Antibody Fv designs against a Nitrospira anti-sigma factor antagonist

The starting design is an antibody Fv that sits across helices and adjoining loops of its target, an anti-sigma factor antagonist from Nitrospira. All structures and binding effects here are model predictions, not experimental findings.

Target: MLTVEASPDGTTLTFKPVGRFDGKIYQEFQDAYQRSAEPTSHYMVDFGRIDYIDSSGLGMLLKLRERAGGSKTRVHLANCSSEIKKILRIANFHSLFTVA

Starting design: VH: QVQLQESGPGLVKPSETLSLTCTVSGYSKPNIITWGWIRQPPGKGLEWIGSILVGVRTNYNPSLKTRVTISVDTSKNQFSLKLSSVTAADTAVYYCAREEHLFSSEDKGIIDAFEIWGQGTMVTVSS VL: QSALTQPPSASGSPGQSVTISCTGTSSEIGGYDYVSWYQQHPGKAPKLMIYEVSKRPSGVPDRFSGSKSGNTASLTVSGLQAEDEADYYCSSYDSNGNVVFGGGTKLTVL

Binder residues are marked HC (heavy chain) or LC (light chain) and numbered sequentially along each chain; unmarked residues are the target's. HC CDR3 spans the Asp51 loop and the helix from Glu83 to Ile90. HC CDR1 lies by Asp54, HC CDR2 reaches Leu58 and Ala91, and the LC faces Lys86, Arg89 and Asn92. Each round is compared with the template, the best design so far.

Round 1 mutates HC Asn31 to Thr and LC Tyr34 to Asp. The asparagine contacts Tyr52 and Asp54 and hydrogen bonds to the Ile53 backbone, while the tyrosine rests against Arg89. The result is a large loss of predicted affinity. The variant has no reliable placement, so contacts cannot explain why.

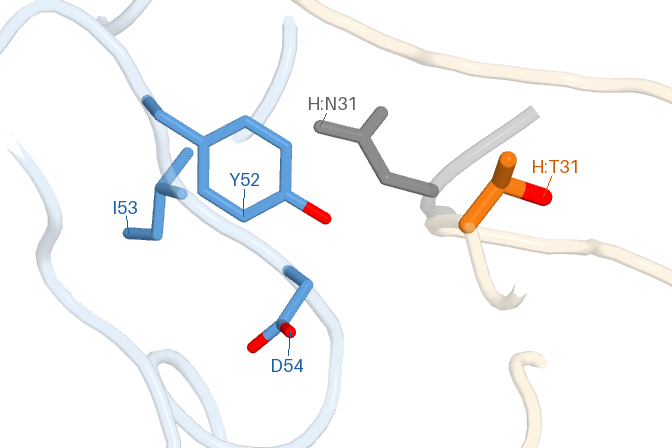
HC Asn31 to Thr beside Tyr52, Ile53 and Asp54, with the old side chain gray, the new one orange and the target blue. Each close-up shows one of several predicted models, with close polar atoms joined by dashes; the text follows the consensus of the predictions, so the two can differ.

Round 2 combines HC His101 to Phe, LC Tyr34 to Asp and LC Gly97 to Arg. The old residues respectively touch Ile90, rest on Arg89 and graze Asn92. The predicted effect is stronger binding, and this becomes the template. HC Phe101 covers Ile90, LC Asp34 forms a salt bridge with Arg89, and LC Arg97 lies against Ile90 and Asn92. Charge pairing and added packing plausibly outweigh repulsion between the two arginines.

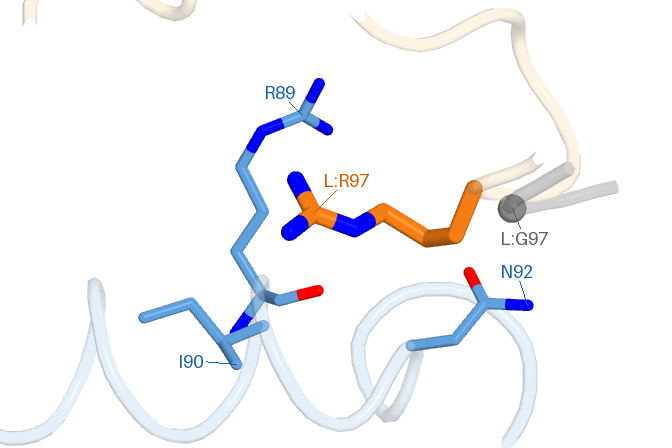
LC Gly97 to Arg beside Arg89, Ile90 and Asn92.

Round 3 returns LC Asp34 to Tyr and LC Arg97 to Gly, changing the Arg89 salt-bridge partner and the residue against Ile90 and Asn92. All told, the variant is predicted to bind far more weakly. Its placement is uncertain, suggesting that HC Phe101 is not enough without at least one of these residues.

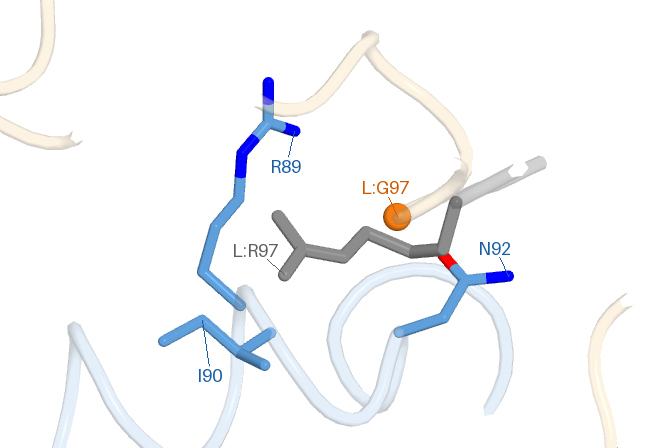
LC Arg97 to Gly beside Arg89, Ile90 and Asn92.

Round 4 changes the same contacts with LC Asp34 to Thr and LC Arg97 to Asn. This variant is expected to bind much worse. Again no dependable pose emerges. Neutral polar groups apparently cannot replace the charged pair, though the two positions remain unseparated.

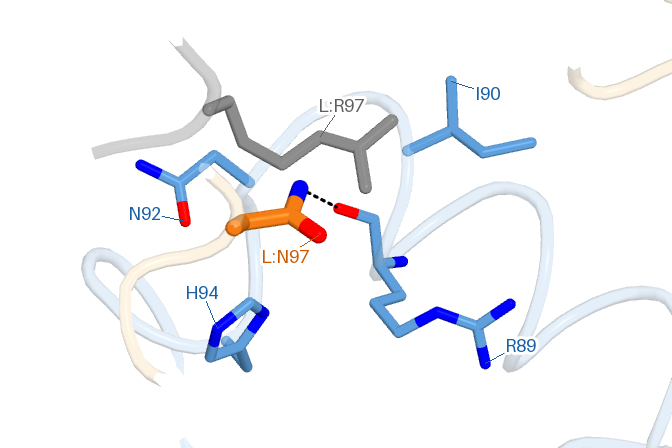
LC Arg97 to Asn beside Arg89, Ile90, Asn92 and His94.

Round 5 mutates HC Gly55 to Thr and HC Ser105 to Tyr. The glycine brushes Gly59 and Leu62; the serine touches Asp51 and shares a backbone hydrogen bond with it. Together the mutations severely compromise predicted affinity. HC Thr55 makes only glancing contact, and HC Tyr105 touches Asp51 without the bond, perhaps because its bulk pushes the backbones apart.

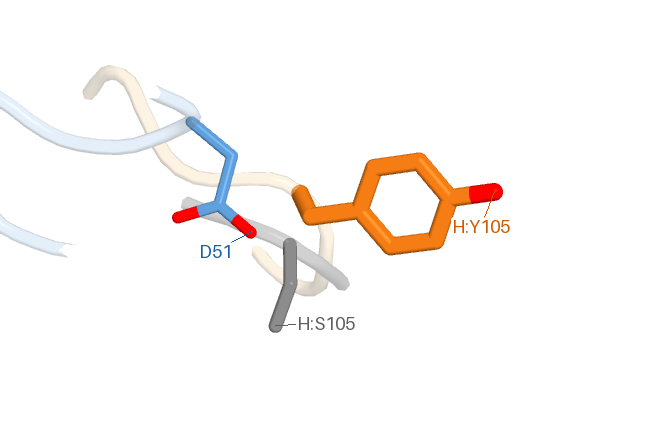
HC Ser105 to Tyr beside Asp51.

Round 6 makes HC Glu99 to Met and HC Ser104 to Thr. The glutamate grazes Ile90, and the serine grazes Asp51 and Tyr52. Predicted affinity rises, and both carry forward. HC Thr104 settles against Tyr52, HC Met99 has no lasting target contact, and HC Asn31 gains a backbone hydrogen bond with Ser55. The added methyl may improve the fit, or removing a charge may help.

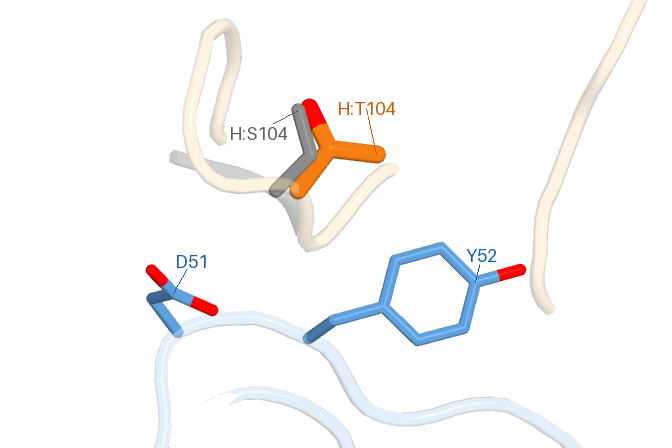
HC Ser104 to Thr beside Asp51 and Tyr52.

Round 7 pairs HC Asn31 to Thr with HC Gly109 to Thr. The asparagine engages Tyr52 through Ser55, while the glycine makes no steady contact. The modelled effect is stronger binding, giving a new template. Contacts at both positions are unchanged and do not explain the gain; the threonines might stiffen their loops. Both round 1 mutations are now in the template, so their effect appears to depend on context.

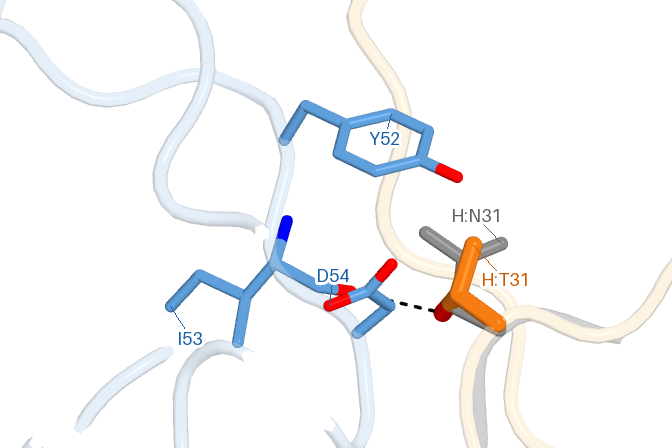
HC Asn31 to Thr beside Tyr52, Ile53 and Asp54.

Round 8 introduces HC Ile33 to Thr, HC Thr34 to Ile and HC Phe103 to Leu. The first two lack steady contacts. The phenylalanine nestles among Asp51, Tyr52, Ile53, Glu83, Ile84 and Ile87, bonding backbone to backbone with Ile53. Overall, predicted binding is weaker. HC Leu103 keeps only Glu83 and Ile87, and the other new residues just skim the target. HC Thr31 and HC Arg57 lose their bonds to Ile53 and Ile90. Leucine probably underfills the pocket, though the CDR1 changes may contribute.

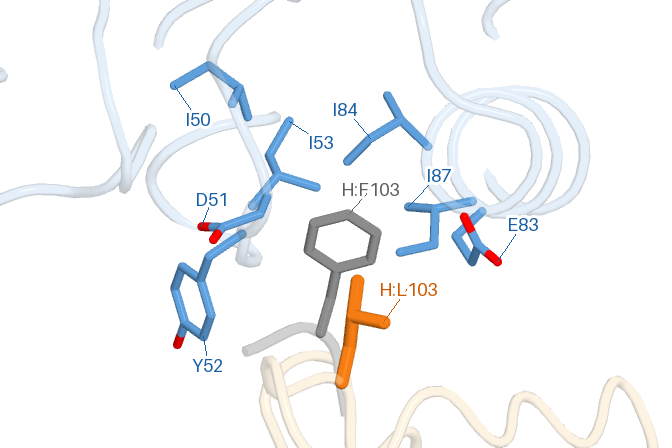
HC Phe103 to Leu among Ile50 to Ile53, Glu83, Ile84 and Ile87.

Round 9 makes HC Arg57 to Met, HC Phe103 to Tyr and HC Ser105 to Thr. The arginine touches Ala91 and Asn92 and bonds to the Ile90 and Ala91 backbones; the others hold the pocket and Asp51. The variant is predicted to bind about as well, and the template stays. HC Met57 keeps the packing without the bonds. HC Tyr103 retains the pocket and adds a hydrogen bond to Ser81, while HC Thr105 adds one to Asp51. Gains and losses may cancel.

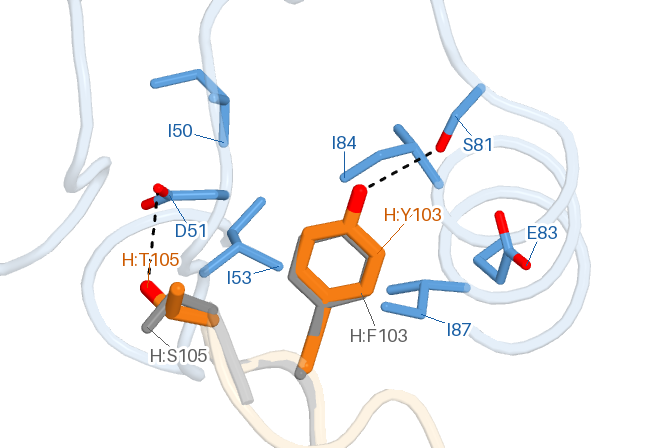
HC Phe103 to Tyr and HC Ser105 to Thr near Asp51, Ile53, Ser81, Glu83, Ile84 and Ile87.

Round 10 mutates HC Thr104 to Leu and LC Lys55 to Asp. The threonine rests on Tyr52, and the lysine sits near the like-charged Lys86. Predicted affinity is badly compromised. HC Leu104 still touches Tyr52, but HC Phe103 loses its backbone bond to Ile53, possibly because the larger neighbor shifts the loop. LC Asp55 forms no salt bridge.

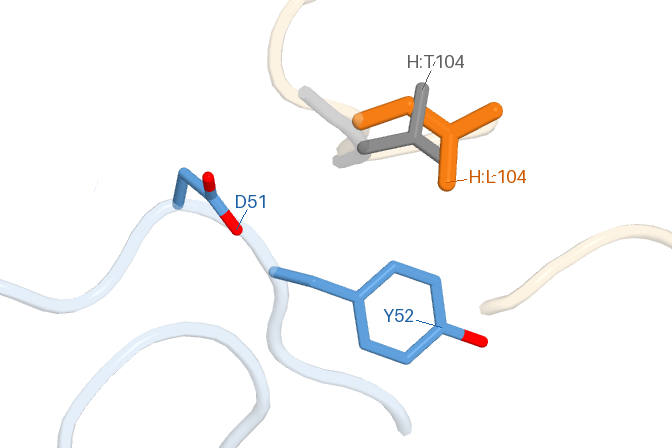
HC Thr104 to Leu beside Asp51 and Tyr52.

Round 11 makes HC Leu53 to Glu and HC Ser105 to Gly, at residues touching Ala91 and Asp51 respectively. The outcome is a loss of predicted affinity. HC Glu53 still meets Ala91, HC Gly105 keeps only its backbone bond, and HC Ile32 leaves Leu58. A charge on a nonpolar surface and a looser loop are both plausible costs.

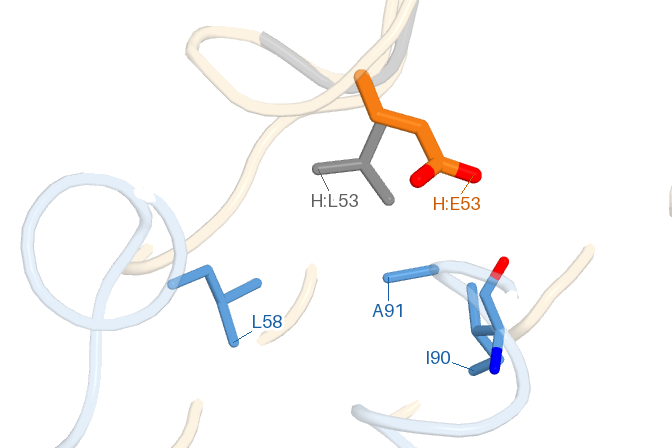
HC Leu53 to Glu beside Leu58, Ile90 and Ala91.

Round 12 combines HC Phe103 to Leu, in the pocket, with HC Lys108 to Arg, against Glu83. The expected effect is weaker binding. HC Arg108 adds a bond to the Asp51 backbone and HC Phe101 reaches Ile87, but HC Leu103 gives up Asp51, Tyr52 and Ile87. As in round 8, the missing ring seems the likeliest cause.

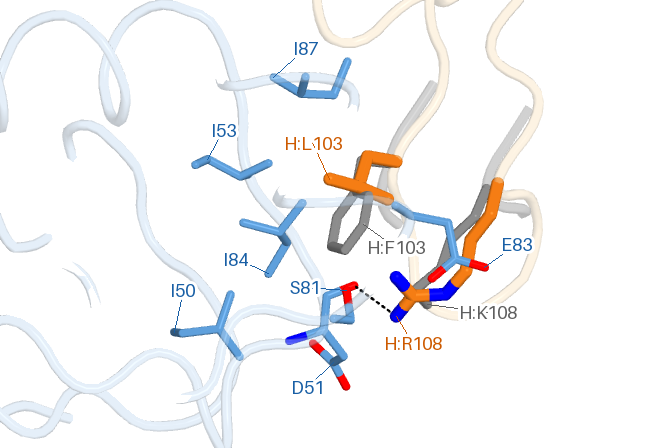
HC Phe103 to Leu and HC Lys108 to Arg near Asp51, Ile53, Glu83, Ile84 and Ile87.

Round 13 introduces HC Thr31 to Lys, HC Asp112 to Glu and LC Tyr32 to Asn. The old residues engage Tyr52 through Ser55, Ile90 and Arg89, respectively. Taken together, the variant is predicted to bind far more weakly. HC Glu112 gains a salt bridge with Arg89, but LC Asn32 loses contact and HC Lys31 only brushes Asp54 and Ser55. Lysine may be too long to preserve the close hydrogen bonding.

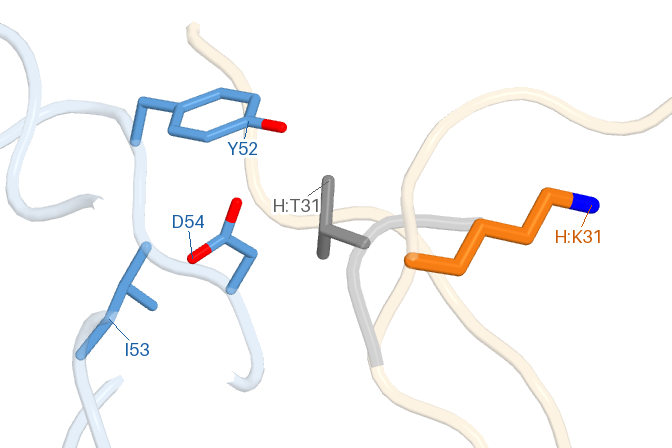
HC Thr31 to Lys beside Tyr52, Ile53 and Asp54.

Round 14 makes HC Gly55 to Val, HC Val56 to Leu and HC Arg57 to Asn. The glycine grazes Gly59 and Leu62, the valine touches Leu58 and Phe93, and the arginine engages Ile90 through Asn92. The variant is expected to bind worse. HC Val55 makes no steady contact, HC Leu56 trades Phe93 for Leu62, and HC Asn57 keeps only the Ala91 backbone bond. Reduced packing around Ala91 to Phe93 may be responsible.

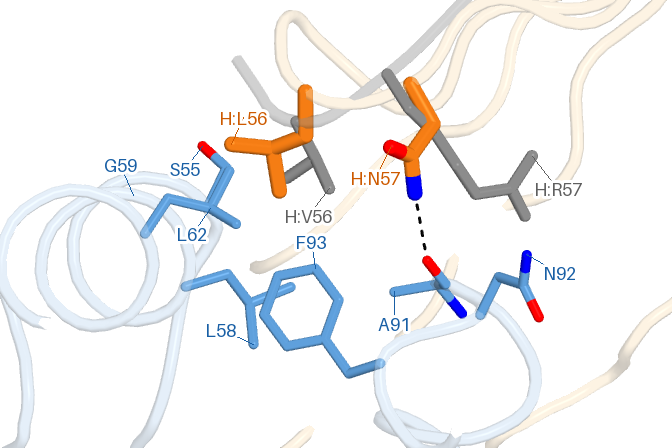
HC Val56 to Leu and HC Arg57 to Asn near Leu58, Leu62, Ala91, Asn92 and Phe93.

Round 15 mutates HC Lys108 to Asn and LC Tyr32 to Trp, which touch Glu83 and Arg89 respectively. With these in place, predicted affinity is reduced. Both contacts persist, while HC Arg57 leaves Asn92. The contacts explain little, though removing a positive charge beside Glu83 could matter.

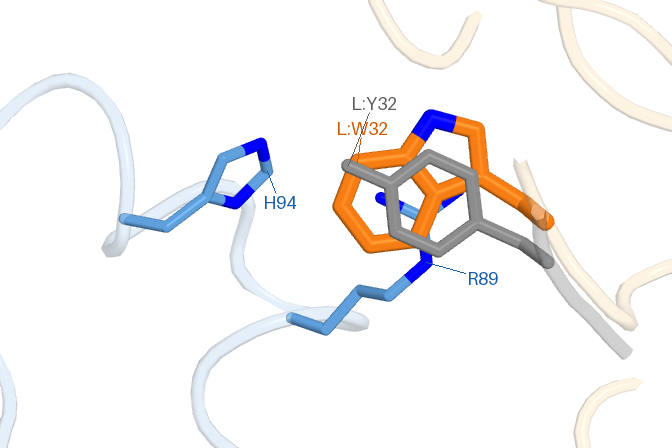
LC Tyr32 to Trp beside Arg89 and His94.

Round 16 pairs HC Val56 to Leu with HC Asp112 to Gly. The valine lies on Leu58 and Phe93, the aspartate on Ile90. Predicted affinity drops sharply. HC Leu56 moves onto Ala91 and Asn92, where HC Arg57 no longer packs, and HC Gly112 loses contact. Either mutation could have unseated this side of the interface.

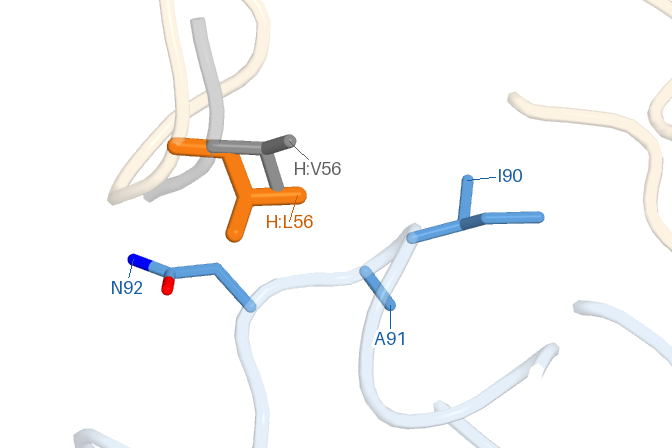
HC Val56 to Leu near Ile90, Ala91 and Asn92, with the old binder laid onto the new pose.

Round 17 makes LC Tyr32 to Val and LC Asn96 to Gly. The tyrosine rests on Arg89, and the asparagine grazes Asn92. Predicted binding is neither stronger nor weaker, so the template stays. Both new residues only skim those partners, HC Phe103 picks up Ile50, and HC Arg57 leaves Asn92. Neither old side chain seems essential.

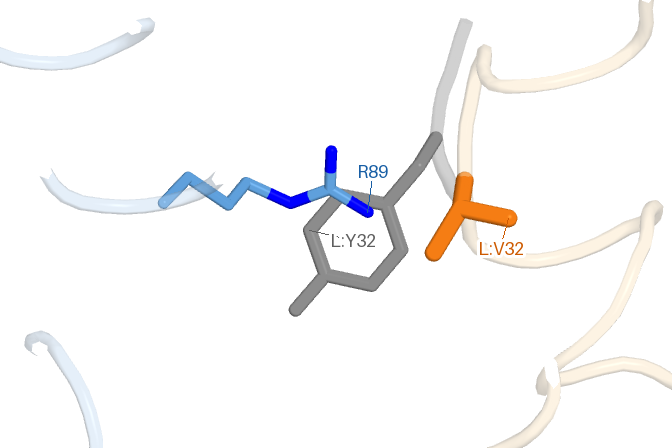
LC Tyr32 to Val beside Arg89.

The best design comes from round 7, with a confidently modelled interface and far stronger predicted binding than the start. It carries HC Thr31, HC Met99, HC Phe101, HC Thr104, HC Thr109, LC Asp34 and LC Arg97.

Final design: VH: QVQLQESGPGLVKPSETLSLTCTVSGYSKPTIITWGWIRQPPGKGLEWIGSILVGVRTNYNPSLKTRVTISVDTSKNQFSLKLSSVTAADTAVYYCARMEFLFTSEDKTIIDAFEIWGQGTMVTVSS VL: QSALTQPPSASGSPGQSVTISCTGTSSEIGGYDDVSWYQQHPGKAPKLMIYEVSKRPSGVPDRFSGSKSGNTASLTVSGLQAEDEADYYCSSYDSNRNVVFGGGTKLTVL

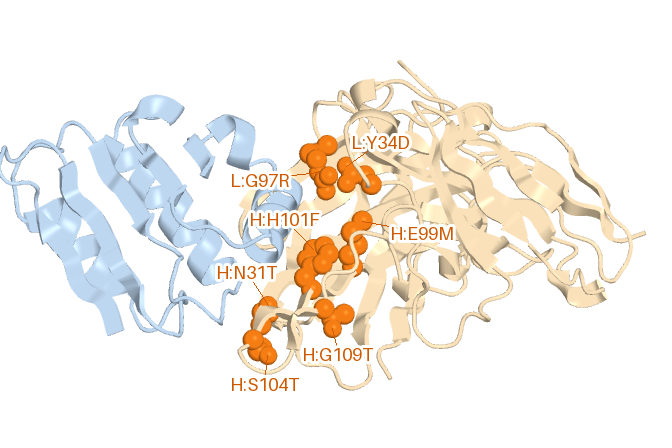
The final complex, with the target pale blue, the binder pale orange and side chains that differ from the start as orange spheres.

Since every round changes several residues, preferences at single positions are inferences. The predictions favor an aromatic ring at HC 103, filling the pocket around Ile53, Ile84 and Ile87. They favor compact polar residues at HC 31, HC 104 and HC 105, preserving the backbone hydrogen bonds along Asp51 to Ser55. Around Arg89 and Ile90 they favor LC Asp34 and LC Arg97 together, alongside HC Phe101 and HC Asp112. The nonpolar surface of Leu58, Ala91 and Phe93 suits HC Leu53 and HC Val56, with a long side chain at HC 57.

The predictions argue against leucine at HC 56 or HC 103, bulky residues at HC 31, HC 104 or HC 105, branching at HC 55, and charge at HC 53. A new salt bridge or hydrogen bond appears not to compensate when the pocket or the backbone pairing is disturbed.